# Designing a minibinder for a Canna indica terpene synthase

The target is a terpene synthase metal-binding domain-containing protein from Canna indica.

Target sequence: MQRLQTRWFIEACHMNSIVNPLLLEFAKLDFNMLQDIHKKELSDLSRWWTNLGLPQKLPFFRDRLTENYLWSVGSAYEAEHWSFRDIQTKTNCFITMIDDVYDVHETLDELELFTDTINRWHVNAIDKLPEYMKLCFLIVFNTSNDAAYGVLMEKGLDITPHLKRAVIYTLSF

Starting binder sequence: MSLAESISENLIRLLEYIISKTDDEKIREALRELIEAVRSGKIEEFLDKHPEVKKLVRKDPKLVHELRKNIFPAIFFQATN

A model of the two together, with the target as the first chain:
């Protein structure tokens, strides 16, 4: 219920109105016009976000799940694009978390280690990170690897190098 | 419209908005070239050659945040075309 408060819904739709005016039209309508498929997807994603345990352990991480999901609906609303909406929503939550790490870091040395850990894409040095940076990296790393494993099992393709490269290029902004 | 095309169109619309807000003609031209890279599926090559784009968008953290959210799916899903 709190994830669907009017303020968050309006904020998400204003940001999306730059990109997709159809989503702005959704924002001006009652939320109950969202299709049952989209409501089920958001419920599943809300469970995923809650199961990360972040609100209790690390409350400074912004919860942008609902607006990130609505962004993905604006990009591709058709039922057959659920896997895109799932991946884009989770990825945008990661970008939000990483931006929060960059906003709250205590020392430049810790931030440089965090950035290096992302660039190496490996768990070998995470014990040197503060707990919040370690948790952020592990969530990004494990969720990305789960998605890559799904593609490997379904299509026989290892997309891990491509996914890593896309994350690194995106964060280089 | 395919998924890759829809993702690309959203990124192009965002880039056109940024161009309309930018006073620097060199940066406007770089962003127009990025739009062409999006259309041709060469986003990564463009970003490697044009570090000045990163400098422009870092002046506005909200814009950086929105660009990152649109750049990732464009790079990821264009490779599967």
């Amino acid at each position: 219920m709190q994830r669907l408060q009017t303020r968050w819904f309006i904020e998400a739709c204003h940001m999306n109105s730059i990109v997709n005016p159809l989503l702005l039209e959704f924002a001006k309508l009652d939320f109950n016009m969202l299709q049952d498929i989209h409501k089920k997807e958001l419920s599943d994603l809300s469970r995923w976000w809650t199961n990360l345990g972040l609100p209790q352990k690390l409350p400074f991480f912004r919860d942008r799940l609902t607006e990130n999901y609505l962004w993905s609906v604006g990009s591709a609303y058709e039922a057959e694009h659920w896997s895109f909406r799932d991946i884009q929503t989770k990825t945008n939550c990661f970008i939000t978390m990483i931006d929060d790490v960059y906003d709250v870091h205590e020392t430049l040395d810790e931030l440089e280690l965090f950035t290096d850990t992302i660039n190496r894409w490996h768990v070998n040095a995470i014990d040197k990170l503060p707990e919040y940076m370690k948790l952020c990296f592990l969530i990004v790393f494990n969720t990305s690897n789960d998605a890559a494993y799904g593609v490997l099992m379904e299509k026989g393709l290892d997309i891990t190098p491509h996914l890593k490269r896309a994350v690194i290029y995106t964060l280089s902004f | 419209m395919s998924l890759a095309e829809s993702i690309s169109e959203n990124l192009i619309r965002l880039l056109e908005y940024i161009i309309s807000k930018t006073d620097d003609e060199k940066i406007r031209e770089a962003l127009r070239e990025l739009i062409e890279a999006v259309r041709s599926g060469k986003i990564e090559e463009f970003l490697d050659k044009h570090p000045e784009v990163k400098k422009l968008v870092r002046k506005d953290p909200k814009l950086v945040h929105e660009l990152r959210k649109n750049i990732f799916p464009a790079i990821f899903f264009q490779a599967t075309n």

However plausible they look, the structures and binding effects described here are computed predictions, not measurements.

## Binder helix 1 and the salt bridge to target Asp99

Problem 1. If binder serine 6 were changed to aspartate, would predicted binding suffer?

Solution. No, it is predicted to hold about steady. Ser6, on helix 1, hydrogen-bonds to the backbone of target Ser75. Asp6 gives up that bond and puts a negative charge near target Glu78. Both changes look unfavorable, so this position probably contributes little. The starting design remains the parent, meaning the best design so far, from which the next variant is made.

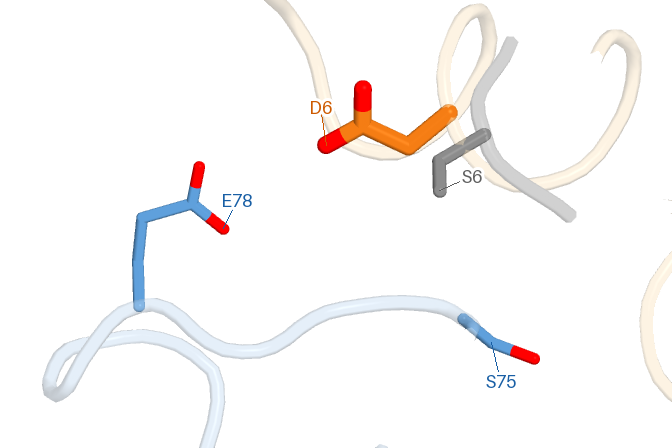
Serine 6 to aspartate, with the old side chain in gray, the new one in orange, and target Ser75 and Glu78 in blue. In every panel, a dashed line is a polar contact in that particular model; only those that persist from model to model count as bonds in the text.

Problem 2. With glutamate 66 to arginine and arginine 68 to glutamine, is the binder expected to hold onto the target as well as before?

Solution. No, it is expected to hold on less well, and the parent stays. Both positions lie on helix 5. Binder Glu66 only grazes target Met15 and Trp71, whereas Arg68 lies against target Ile95, Thr170 and Phe173 and forms a salt bridge with Asp99. The variant cannot be placed reliably on the target. Losing the salt bridge is a plausible cause, although the two replacements are not separated.

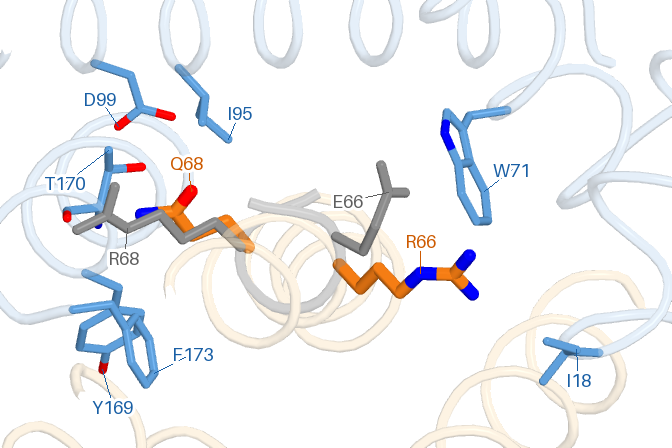
Arginine 68 to glutamine and glutamate 66 to arginine, with target Trp71, Ile95, Asp99 and Phe173.

## Around target Tyr169 and Phe173

Problem 3. Is the lysine 54 to leucine variant predicted to be a poorer binder than the parent?

Solution. No, it is predicted to be a far better one. On binder helix 4, Lys54 touches target Phe173, while Leu54 reaches Tyr169 as well. A branched hydrocarbon probably suits these aromatic rings better than a flexible, charged chain. Binder Glu44 also gains hydrogen bonds with target His162 and Tyr169, though binder Leu47 loses touch with Phe173. This variant becomes the parent.

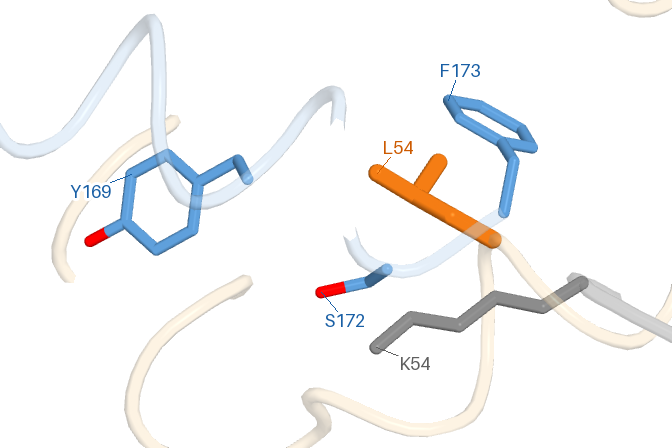
Lysine 54 to leucine, with target Tyr169, Ser172 and Phe173.

Problem 4. Determine whether computed binding rises after changing binder isoleucine 75 to leucine.

Solution. No, computed binding falls sharply, so Ile75 stays. From helix 5 it rests against target His162, Ala166 and Tyr169. Leu75 loses His162, and binder Val64 parts from target Phe173. New contacts elsewhere, including a salt bridge from binder Asp48 to target Arg165, do not compensate. Since the two side chains are the same size, the position of the branch seems to matter.

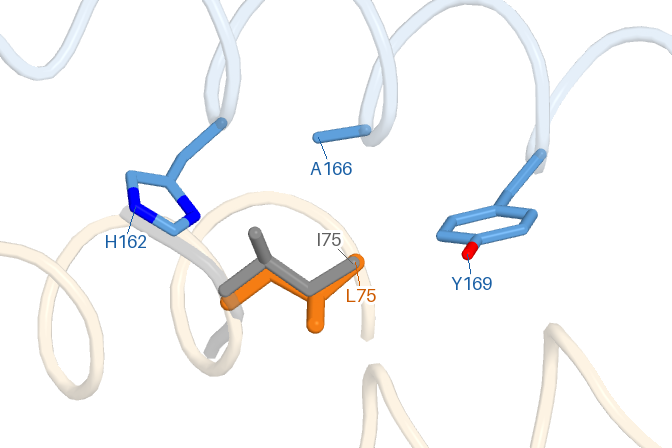
Isoleucine 75 to leucine, with target His162, Ala166 and Tyr169.

## Along binder helices 1 and 5

Problem 5. If binder leucine 14 were changed to methionine, would modelled binding suffer?

Solution. Yes, modelled binding suffers, and the parent is kept. Neither side chain makes a lasting target contact from this helix 1 position, so direct contacts do not explain the result. The effect may be indirect: binder Asn10 loses its hydrogen bond to target Ser75, and binder Leu54 and His65 no longer rest against target Tyr169 and Thr96, respectively.

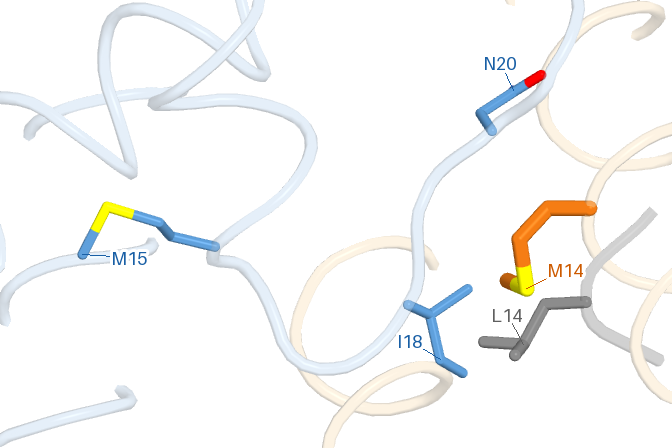
Leucine 14 to methionine, with target Met15, Ile18 and Asn20.

Problem 6. With leucine 14 to histidine and arginine 68 to tyrosine, is the binder predicted to hold on as well as before?

Solution. No, its predicted hold is far weaker, and neither replacement is kept. No trustworthy bound arrangement emerges. Tyrosine cannot reproduce the salt bridge from binder Arg68 to target Asp99, and a polar histidine at 14 may disturb the binder's own packing. Either or both could be responsible.

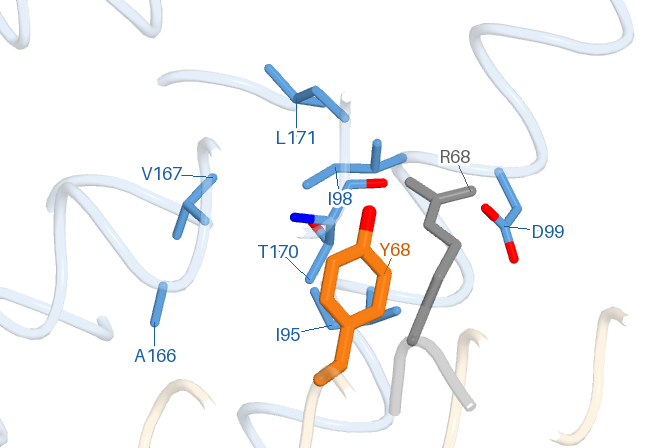
Arginine 68 to tyrosine, with the variant laid onto the parent's pose beside target Ile95, Asp99 and Thr170.

Problem 7. Is the variant with lysine 62 to arginine and asparagine 81 to tryptophan expected to be a poorer binder than the parent?

Solution. Yes, it is expected to be much poorer, so the parent stands. Binder Lys62, on helix 5, has no stable target contact, and the terminal Asn81 only brushes target Lys155. The variant's placement is uncertain, and these sparse contacts do not explain so large a loss.

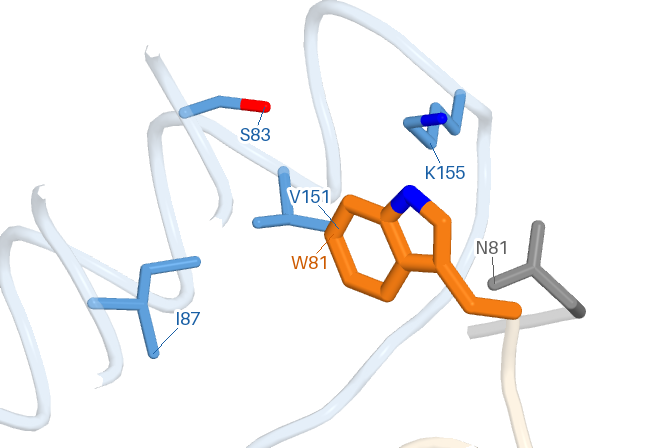
Asparagine 81 to tryptophan, with target Ser83, Ile87, Val151 and Lys155.

Problem 8. Determine whether predicted binding rises after changing binder leucine 67 to tyrosine.

Solution. No, predicted binding drops steeply, and Leu67 is retained. This helix 5 leucine sits against target Phe173, while Tyr67 finds no steady partner. The binder shifts, losing contact between its Val64 and target Phe173, along with the hydrogen bond from its Lys69 to target Asn68. The larger ring probably does not fit the space.

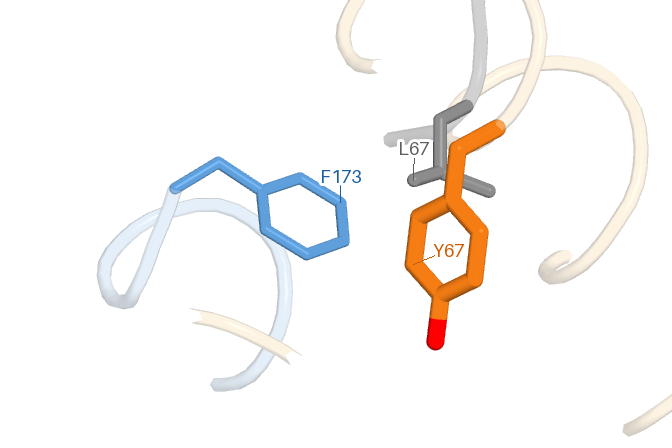
Leucine 67 to tyrosine, with target Phe173.

Problem 9. If the binder replacements serine 6 to threonine and arginine 68 to lysine were made, would computed binding suffer?

Solution. No, computed binding actually improves, and both carry forward. Like arginine, Lys68 forms a salt bridge with target Asp99 and a hydrogen bond to the backbone of Thr170, and it adds contact with Ile95. Thr6 loses the hydrogen bond to target Ser75. Binder Val57 now reaches target Phe173, and binder Phe72 reaches Ile95. A slimmer positive side chain may allow closer packing, but neither replacement can be credited alone.

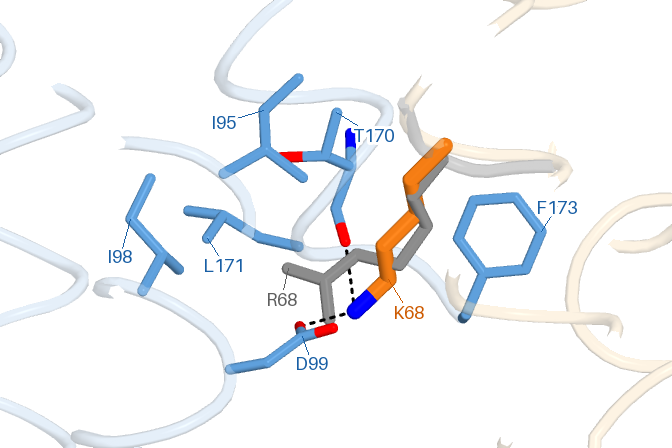
Arginine 68 to lysine, with target Ile95, Asp99, Thr170 and Phe173.

Problem 10. With leucine 67 to isoleucine and phenylalanine 72 to asparagine, does the modelled binder still hold on as well as before?

Solution. No, its modelled hold is much weaker, and the parent stays. Binder Phe72 sits among target Thr91, Phe94, Ile95, Leu163, Ala166 and Val167, a largely nonpolar pocket, while Leu67 meets target Phe173. The variant has no dependable bound position. Small, polar asparagine is probably a poor substitute for the ring, though the altered branching at 67 may also contribute.

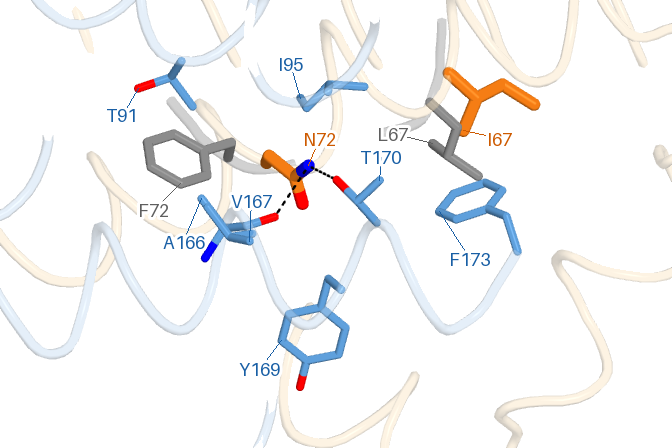
Phenylalanine 72 to asparagine and leucine 67 to isoleucine, with target Thr91, Ile95, Ala166, Val167 and Phe173.

## The patch at target Trp71 and the binder's tips

Problem 11. Is the variant with lysine 69 to phenylalanine and phenylalanine 77 to glutamine predicted to be a poorer binder than the parent?

Solution. No, it is predicted to bind better and becomes the parent. On helix 5, Lys69 hydrogen-bonds to target Asn68 and touches Asn92 and Ile95. Phe69 lies against all of these and target Trp71, and makes a backbone hydrogen bond with Gln88. Binder Phe77 has no steady target contact in the outgoing parent, and Gln77 only skims target Phe84. Binder Pro73 and Leu54 gain contacts with target Gln88 and Ser172, respectively. Aromatic packing at 69 is an attractive explanation, but the gain belongs to the pair.

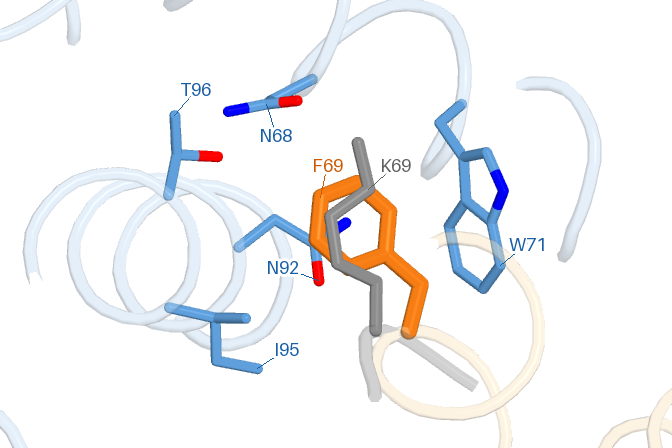
Lysine 69 to phenylalanine, with target Asn68, Trp71, Asn92 and Ile95.

Problem 12. Determine whether expected binding rises after changing binder leucine 3 to proline and threonine 80 to isoleucine.

Solution. No, expected binding falls, and both are dropped. Near the start of helix 1, Pro3 keeps target His81 but trades Phe84 for Ala76. At the tip of helix 5, Ile80 still meets target Val151 and Ile159, but touches Lys155 without the backbone hydrogen bond seen with Thr80. Binder Phe76 also loses target Ala147. These losses, or proline's restricted backbone, could account for the decline.

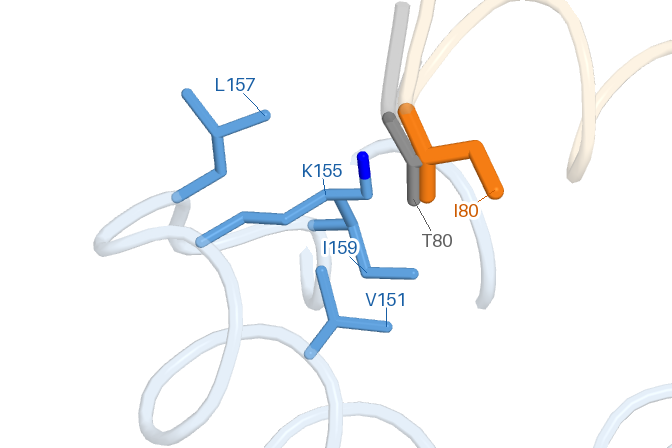
Threonine 80 to isoleucine, with target Val151, Lys155, Leu157 and Ile159.

Problem 13. If the binder replacements glutamate 66 to glutamine and phenylalanine 69 to histidine were made, would predicted binding suffer?

Solution. Yes, predicted binding suffers, so the parent is unchanged. Glu66 grazes target Trp71, whereas Gln66 rests on target Asn16. His69 keeps target Trp71 and Asn92, even hydrogen-bonding to the latter, but loses Asn68, Ile95 and the bond with Gln88. Broad coverage may be worth more here than a new polar contact, although position 66 changes too.

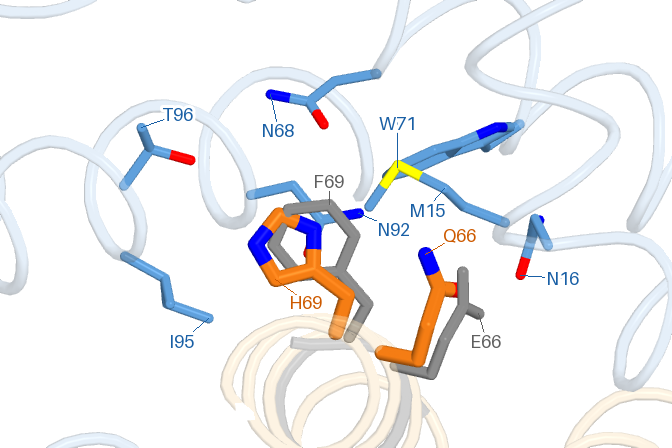
Phenylalanine 69 to histidine and glutamate 66 to glutamine, with target Asn16, Asn68, Trp71, Asn92 and Ile95.

Problem 14. With lysine 68 to arginine and phenylalanine 69 to isoleucine, is the binder expected to hold on as well as before?

Solution. No, it is expected to hold on less well, and the parent is kept. Arg68 makes the same target contacts as Lys68. Ile69, like histidine, retains target Trp71 and Asn92 but gives up Asn68, Ile95 and Gln88. Gains elsewhere, such as a hydrogen bond from binder Asn10 to target Ser75, fall short. The contacts point toward position 69, though the return to arginine may share the cost.

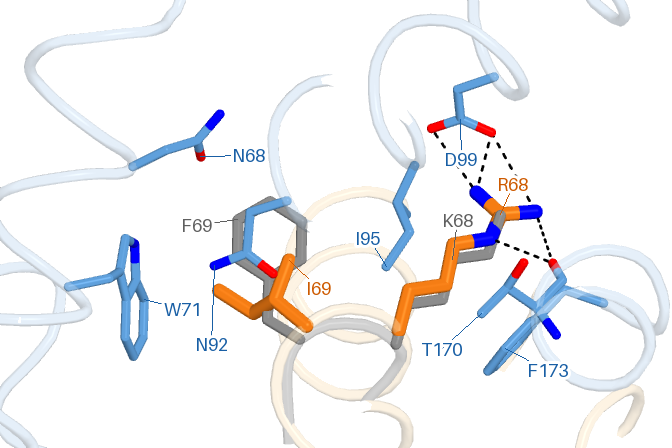
Lysine 68 to arginine and phenylalanine 69 to isoleucine, with target Trp71, Asn92, Ile95 and Asp99.

## The contact faces of binder helices 3 and 5

Problem 15. Is the variant with glutamate 44 to methionine and aspartate 48 to methionine computed to be a poorer binder than the parent?

Solution. Yes, it is computed to be far poorer, so both helix 3 acids stay. Glu44 forms a salt bridge with target Arg165 and hydrogen bonds with His162 and Tyr169, while Asp48 also hydrogen-bonds to Tyr169. Both methionines touch target Arg165, and Met44 still meets Tyr169, but the polar bonds vanish. This patch appears to need charged or hydrogen-bonding partners.

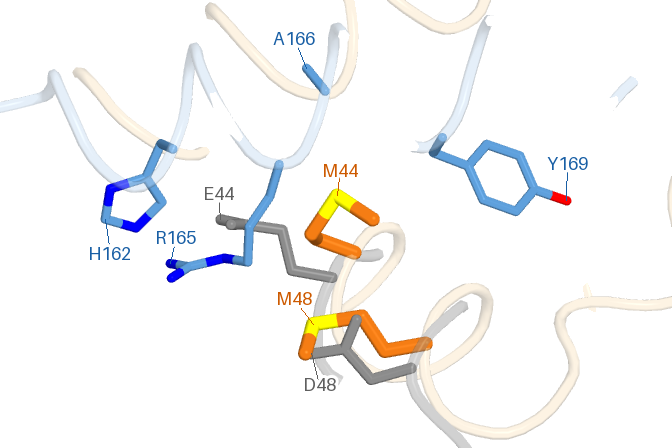
Glutamate 44 to methionine and aspartate 48 to methionine, with target His162, Arg165 and Tyr169.

Problem 16. Determine whether modelled binding rises after changing binder leucine 47 to phenylalanine and phenylalanine 76 to methionine.

Solution. No, modelled binding falls, and the parent remains. On helix 3, Phe47 touches target Tyr169 as Leu47 does. On helix 5, Phe76 spans target Ile87, Ala147, Val151, Ile159 and Leu163, while Met76 reaches only His162 and Leu163. Binder Leu54 also loses target Tyr169 and Ser172, and binder Val57 loses Phe173. This variant alone cannot show which replacement is costly.

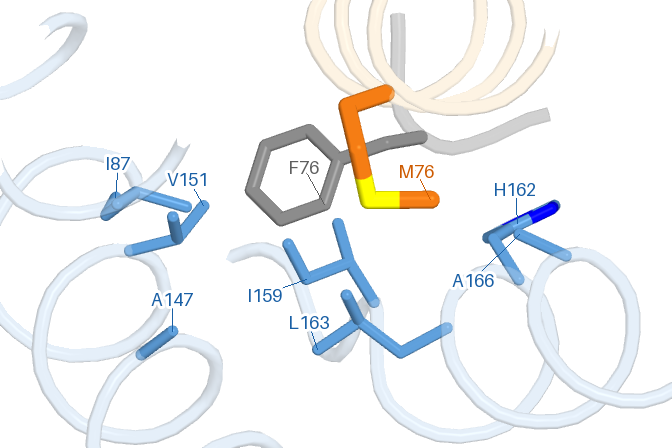
Phenylalanine 76 to methionine, with target Ile87, Ala147, Val151, Ile159, His162 and Leu163.

Problem 17. If binder leucine 47 alone were changed to phenylalanine, would predicted binding suffer?

Solution. Yes, predicted binding suffers greatly, and Leu47 stays. Phe47 still meets target Tyr169, but binder Lys68 loses its hydrogen bond to the backbone of target Thr170, and binder Phe72 loses target Phe94 and Ile95. The extra bulk may unseat helix 5. Because Phe47 fares worse alone than with Met76, the previous decline cannot be pinned on methionine, which may even ease the crowding.

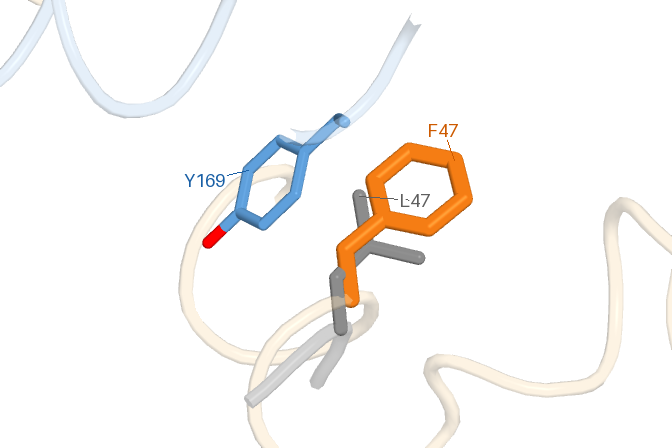
Leucine 47 to phenylalanine, with target Tyr169.

Problem 18. Is the glutamate 66 to lysine variant expected to hold onto the target as well as before?

Solution. Yes, it is expected to hold on about as well, and the parent is retained. Binder Glu66 just brushes target Trp71, while Lys66 settles against it. Reversing the charge makes little difference, which suggests that position 66 is tolerant and that the earlier paired losses involving it owe more to binder positions 68 and 69.

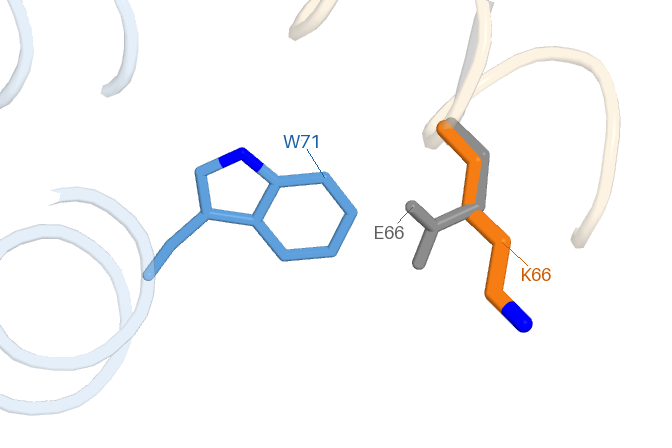
Glutamate 66 to lysine, with target Trp71.

## The whole interface

The best design is the variant from Problem 11. It carries serine 6 to threonine, lysine 54 to leucine, arginine 68 to lysine, lysine 69 to phenylalanine and phenylalanine 77 to glutamine. It is predicted to bind far better than the start, and its interface is modelled with confidence.

Its sequence: MSLAETISENLIRLLEYIISKTDDEKIREALRELIEAVRSGKIEEFLDKHPEVLKLVRKDPKLVHELKFNIFPAIFQQATN

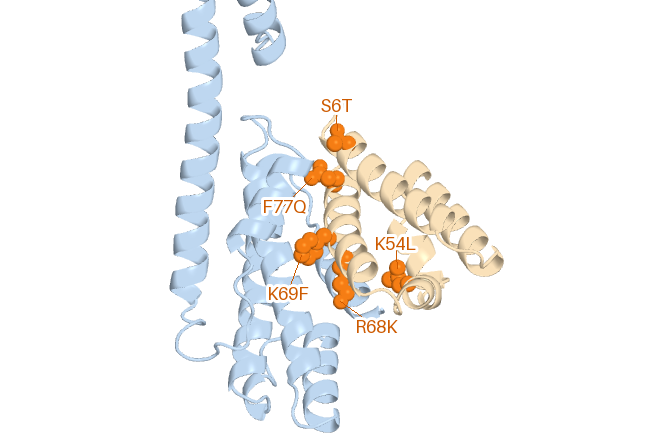
The whole final complex, with the target in pale blue, the binder in pale orange and the side chains that differ from the start as orange spheres.

The predictions favor a binder whose helix 5 lays nonpolar side chains along the target: Phe69 against target Trp71, Phe72 in the pocket around target Ile95 and Leu163, Ile75 over target Ala166, and Phe76 beside target Val151 and Ile159. They also favor aliphatic residues around target Tyr169 and Phe173, supplied by binder Leu47, Leu54, Val57, Val64 and Leu67. Leucine at 54 is the only replacement that improves predicted binding when made alone.

Beside this nonpolar core, the predictions favor matched charges. Binder position 68 does best with a positive side chain facing target Asp99, lysine in the best design. Acidic residues at binder positions 44 and 48 suit target His162, Arg165 and Tyr169, while binder positions 6 and 66 appear more forgiving.

The predictions argue against aromatic bulk at binder positions 47 and 67, leucine at 75 and methionine at 14. With less certainty, because the replacements come in pairs, they also disfavor removing the charges at 44, 48 and 68 or shrinking the phenylalanines at 69 and 72.